Designing a nanobody against a TetR family protein

The target is a TetR family transcriptional regulator C-terminal domain-containing protein from Brevibacterium permense.

Target sequence: MLHRRWQQRLSAKRWPEDPRLAIREAWCEALPLDDDRRLETHVWLASSITARSVSARQALGSINEGLDRLCANTIEVYTGRVGDASARTALRAFTDGLALNGIVDPERFTPSVVESSLDLYLDGLQRPDQ

Starting nanobody sequence: QVQLQESGGGLVEAGGSLRLSCLGSGLISKIMLRGWFRQAPGKEREFVASIRRVGGLINYADSVKGRFTISRDNAKNTVYLQMSSLKPEDTAVYYCAGASLVGERVWGQGTQVTVSS

Structure prediction before any mutation:
Amino acid sequence: MLHRRWQQRLSAKRWPEDPRLAIREAWCEALPLDDDRRLETHVWLASSITARSVSARQALGSINEGLDRLCANTIEVYTGRVGDASARTALRAFTDGLALNGIVDPERFTPSVVESSLDLYLDGLQRPDQ
Amino acid sequence: QVQLQESGGGLVEAGGSLRLSCLGSGLISKIMLRGWFRQAPGKEREFVASIRRVGGLINYADSVKGRFTISRDNAKNTVYLQMSSLKPEDTAVYYCAGASLVGERVWGQGTQVTVSS
Repeated sequence: MLHRRWQQRLSAKRWPEDPRLAIREAWCEALPLDDDRRLETHVWLASSITARSVSARQALGSINEGLDRLCANTIEVYTGRVGDASARTALRAFTDGLALNGIVDPERFTPSVVESSLDLYLDGLQRPDQ
Repeated sequence: QVQLQESGGGLVEAGGSLRLSCLGSGLISKIMLRGWFRQAPGKEREFVASIRRVGGLINYADSVKGRFTISRDNAKNTVYLQMSSLKPEDTAVYYCAGASLVGERVWGQGTQVTVSS
């Protein structure tokens, strides 16, 4: 139930025309930046360790597929490069790390630190000489 | 819903040129990146070229760089692929594709390009 809330928000969202702004808004929906998103992130993390029933594993799988798709779409839309598996994996690992630390180390990984870290990473995806 | 429709395929001699068109309809404003893929018989679908709807970022596969040009007309919701210096190895079904930030890629039905030697 809580796992589907961010997917529903993404589906309903009106995206800015500017791809950099759209990407930022989409990832902010998946990061622990307020109480609701902290709860969602907490459930995602706990389920990743403890999901045992078929239905719980399927719900977790659906969320992870959504995150993987958002990574792939982010890399494609922002860089124009298709099939860059390394960039997708790196983005997933980075954003999972922000989500994890926003829950387990919230005094250091405050919302503003998480947001500025995301911005720094996304800006680094640009290719100045291309 | 977004629909993509290709046109302009056909038979051409090696060294010749073709121009493919990809008309978008429906909620096309949700598509942030459009591009072309191709699939030769027995091979995996491979990337050819892409163009971002905003900002004009363009990418080409190495195998077509310098020979193919992608362009767009946003007022007509159309993306073009100008193919020049065609080779027999360019023979494939060419698919238009569209990507948005959320959801799966949207595909057209494909258009056959055949380059005779």

The site spans helices and loops of the target, with a nonpolar patch around W15, P19, A22 and V77 and polar residues such as E17, N73 and E76 nearby. Numbering runs sequentially along each chain and follows no antibody scheme. Every structure and every effect on binding described here is computed, not measured.

Each mutant is compared with the parent, the best design so far. Swaps are always in the nanobody, and the residues they touch belong to the target.

1. What does M32Y do in CDR1, where methionine rests against W15 and V77? It is predicted to strengthen binding, and the mutant becomes the parent. Tyrosine keeps those contacts, reaches P19 and A22, and hydrogen-bonds to the backbone of P16. Its ring probably fills the nonpolar patch more fully while its hydroxyl anchors it.

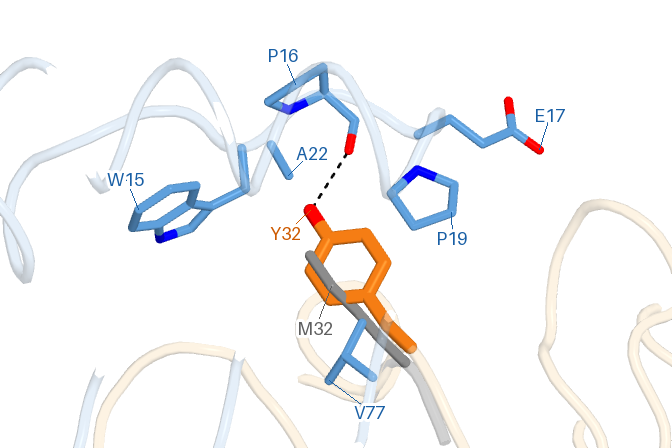
M32Y is shown with the old side chain gray, the new one orange, and target residues including W15, P16, P19 and V77 blue. The close-ups each come from a single predicted structure, whose polar contacts are dashed; the description keeps to bonds found in a majority of the models.

2. V54 in CDR2 lies against E17 and P19, so how does V54T fare? By the model, this mutant is far less likely to bind. Threonine only grazes those residues. It is about the size of valine, which suggests that the cost comes from trading a methyl group for a hydroxyl.

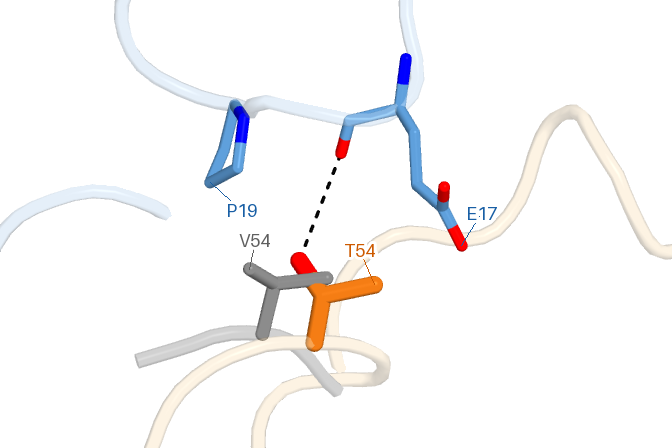
V54T is shown beside target residues E17 and P19.

3. What follows from Y32V, which replaces the tyrosine touching W15, P16, P19, A22 and V77? Predicted binding weakens sharply. The model cannot place the nanobody reliably, perhaps because valine is too short to span the patch and has no hydroxyl for P16.

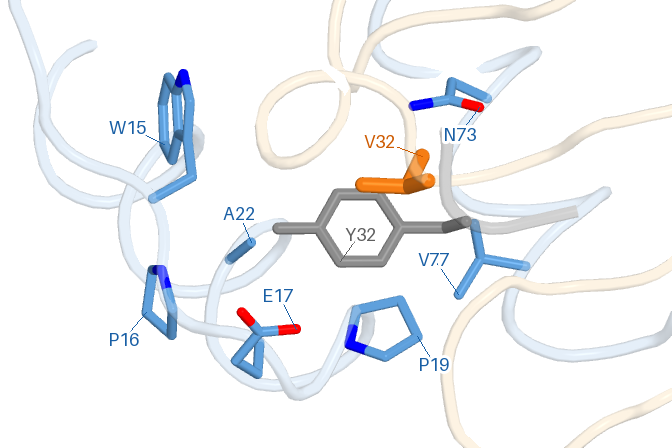
Y32V is shown among target residues including W15, P16, P19 and V77.

4. How do I28T, R53Q and G103D act together? I28 in CDR1 has no lasting contact, R53 in CDR2 brushes E17, and G103 in CDR3 hydrogen-bonds through its backbone to N73. The mutant is more likely to bind, by the model, and all three swaps pass into the parent. D103 keeps the backbone bond, while T28 and Q53 make no consistent contact. The contacts do not explain the gain, and no single swap can be credited.

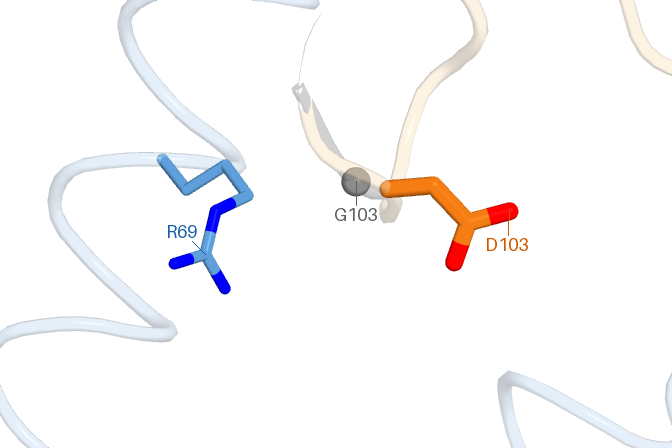
G103D is shown with target residue R69.

5. What happens with Y32T, R52W and L57E? Y32 covers the nonpolar patch; in CDR2, R52 touches P19 and bonds to the backbone of Y78, and L57 leans on T79. The combination is predicted to weaken binding greatly. No dependable arrangement of the complex emerges. The lost ring, the added bulk or the new charge could each contribute.

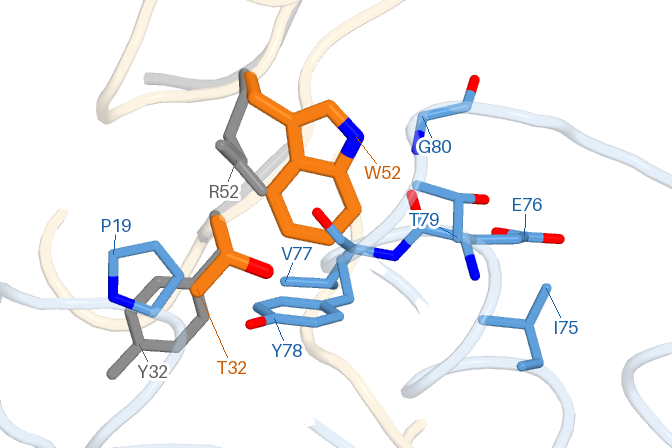
R52W and Y32T are overlaid on the parent's pose, near target residues including P19, V77 and Y78.

6. What about Y32V, S50E and L101I? Besides Y32 on its patch, these replace S50 in CDR2, bonded to the backbone of G80, and L101 in CDR3, which touches W15, A22, I23 and V77 and bonds through its backbone to N73. Binding becomes much less likely in the model, which finds no convincing placement. Y32V was damaging alone and may be explanation enough, so the other swaps cannot be judged.

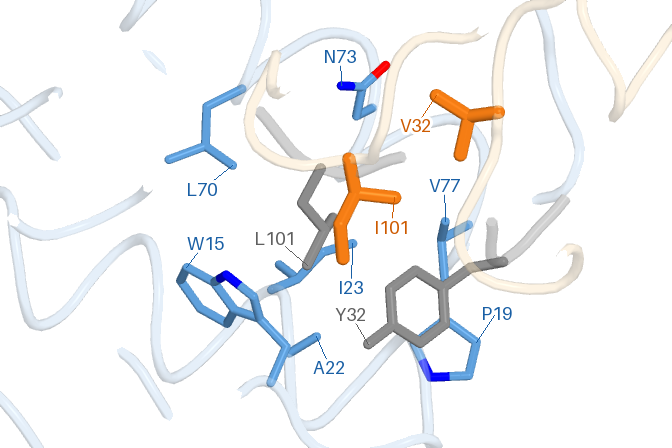
L101I and Y32V are shown with target residues including W15, A22, I23 and V77.

7. How does L101K alone affect the spot where leucine meets W15, A22, I23 and V77? A large weakening of binding is predicted. The nanobody's position becomes uncertain, plausibly because burying a charge among nonpolar side chains is costly.

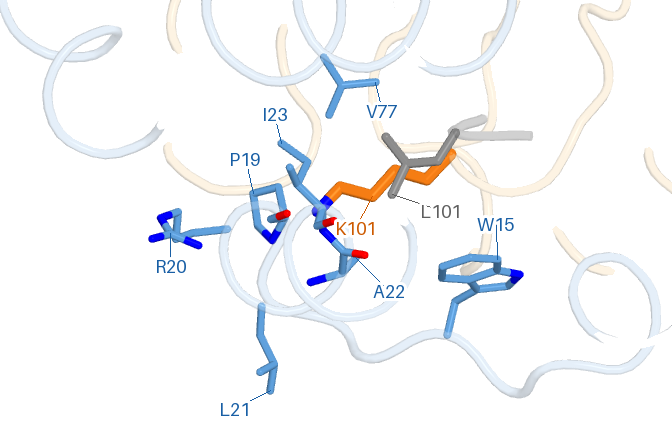
L101K is overlaid on the parent's pose, among target residues including W15, A22, I23 and V77.

8. What comes of combining Y32M, R52Y and V54T, where Y32 spans the patch, R52 meets P19 and Y78, and V54 meets E17 and P19? The model rates this mutant far less likely to bind. M32 lacks the contacts with P16 and P19, and the nanobody's L33 and L57 also lose packing. Hydrogen bonds do form to the target's backbone, from Y52 to V77 and Y78, T54 to E17, and K30 to S11. They apparently cannot offset undoing M32Y and adding V54T, and the effect of R52Y itself remains unknown.

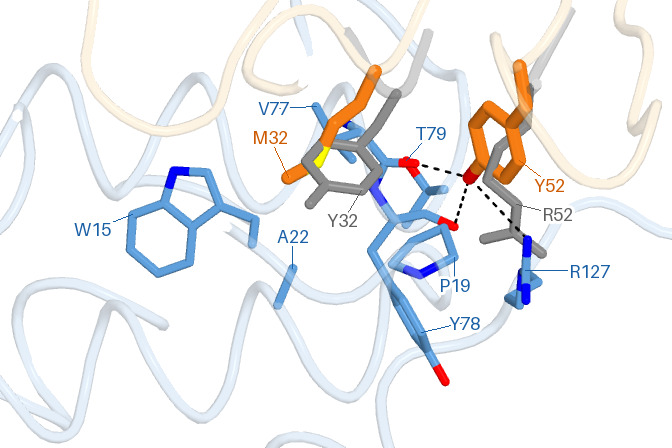
Y32M and R52Y are shown with target residues including W15, P19, V77 and Y78.

9. Does I58T matter, at a CDR2 position with no persistent target contact? Predicted binding is essentially unchanged, and the parent stays. Threonine makes no lasting contact either, which probably explains the tolerance, although the nanobody's R52 stops touching P19.

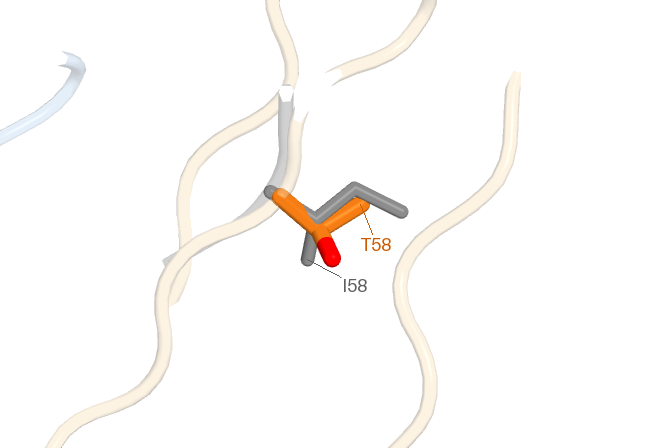
I58T is shown with no target residue close enough to draw.

10. What does Y32N do in place of the ring that covers the patch and bonds to P16? It is predicted to weaken binding severely. Asparagine touches only V77, while the nanobody's K30 loses W15 and L101 loses W15 and V77. A short polar side chain seems unable to fill this space or support the neighboring contacts.

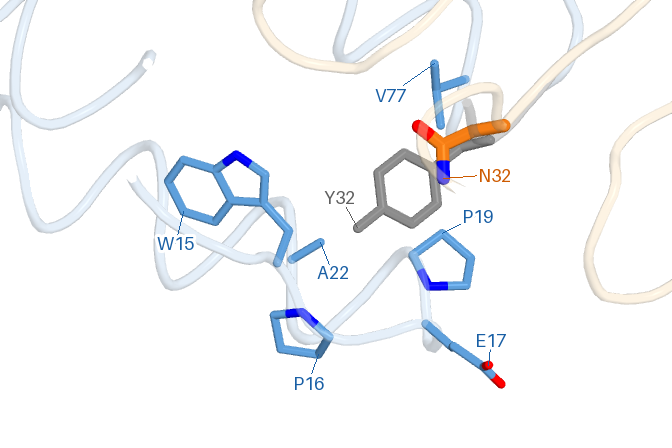
Y32N is shown near target residues including W15, P16 and V77.

11. L33 in CDR1 sits against E76, V77 and G80, so what is the effect of L33Y? By the model, binding is much less likely. No reliable complex is found, and one possible reason is that the ring is too bulky for leucine's space.

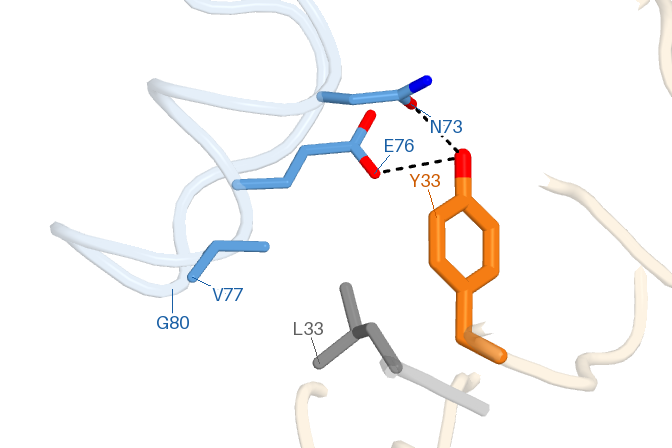
L33Y is shown with target residues N73, E76, V77 and G80.

12. How does S100R fare in CDR3, where serine bonds through its backbone to N73? Expected binding is far weaker. The bond survives, but the nanobody's K30 and V102 lose W15, and L101 loses V77. The long, charged arginine may unsettle the loop and its neighbors.

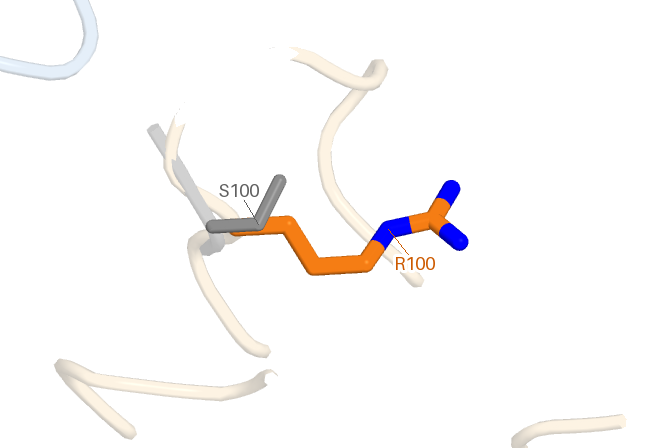
S100R is shown with no target residue within drawing range.

13. What does K30A change in CDR1, where lysine lies against W15? The mutant is less likely to bind, by the model. Alanine loses that contact, as does the nanobody's L101. Lysine's long hydrocarbon stem probably helps enclose the tryptophan ring.

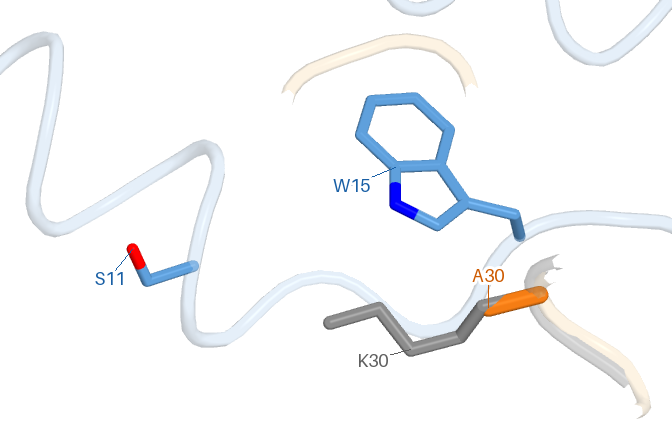
K30A is shown beside target residues S11 and W15.

14. What does V54I do to valine's place against E17 and P19? Predicted binding falls steeply. Isoleucine keeps only P19. Taken with V54T, this suggests that the position is sensitive to both size and polarity.

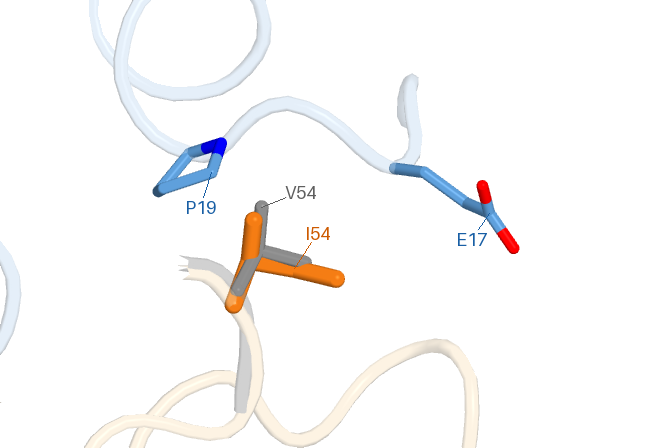
V54I is shown beside target residues E17 and P19.

15. A99 in CDR3 only skims E76 and V77, so what follows from A99L? The swap is predicted to strengthen binding and joins the parent. Leucine settles against N73 and E76, although the nanobody's L33 loses G80. The longer side chain likely fills space along the helix that alanine leaves open.

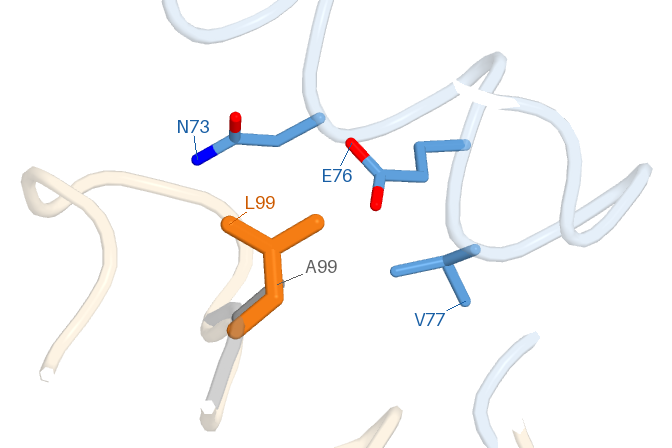
A99L is shown with target residues N73, E76 and V77.

16. What is the effect of E104G in CDR3, where glutamate forms a salt bridge with R69? The model makes this mutant less likely to bind. Glycine loses the bridge and merely brushes N73, while contacts elsewhere shift, with the nanobody's N59 gaining R81, F47 losing V82 and L101 losing W15. The missing charge pair and a looser loop may both contribute.

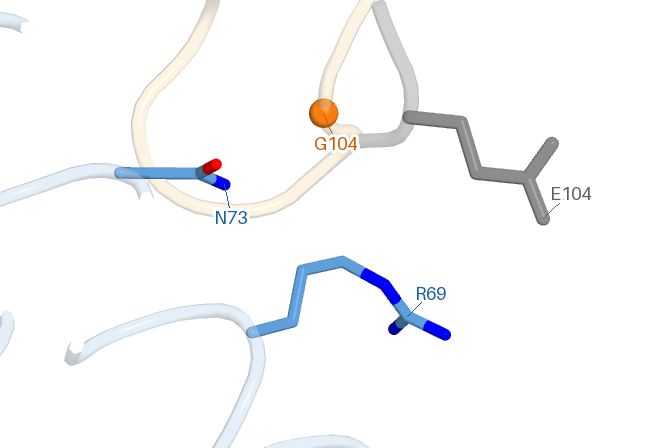
E104G is shown with target residues R69 and N73.

The best design is mutant 15, which carries I28T, M32Y, R53Q, A99L and G103D. By the model, it is far more likely to bind than the starting nanobody, and its interface is predicted with confidence.

Final sequence: QVQLQESGGGLVEAGGSLRLSCLGSGLTSKIYLRGWFRQAPGKEREFVASIRQVGGLINYADSVKGRFTISRDNAKNTVYLQMSSLKPEDTAVYYCAGLSLVDERVWGQGTQVTVSS

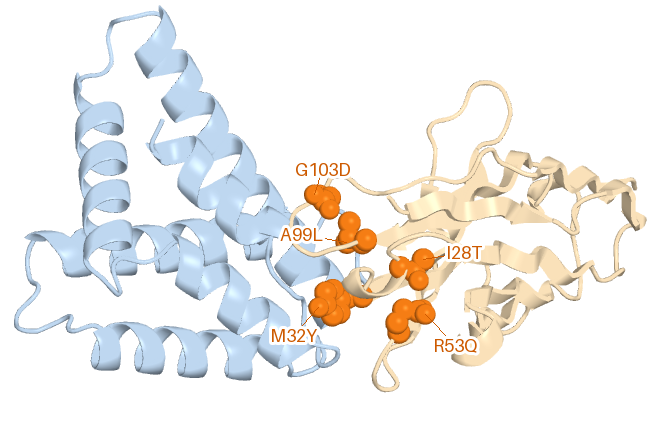
The final complex is shown with the target pale blue, the nanobody pale orange, and side chains that differ from the start as orange spheres.

The predictions favor a binder that covers the target's nonpolar patch with tyrosine at 32 and leucine at 101, while K30 and V102 flank the target's W15. Around this core, they favor aliphatic side chains of the right size: leucine at 33 and 99, and valine at 54. In CDR3, the backbone at 100, 101 and 103 bonds to the target's N73, and E104 and R105 pair with the target's R69 and E76. The binder's R52, L57, N59, F37 and F47 also make contact, though none is tested alone.

The predictions argue against small side chains at 32, lysine at 101, an aromatic residue like tyrosine at 33, arginine at 100, and a larger or more polar residue at 54. They also favor leaving the side chains of K30 and E104 intact.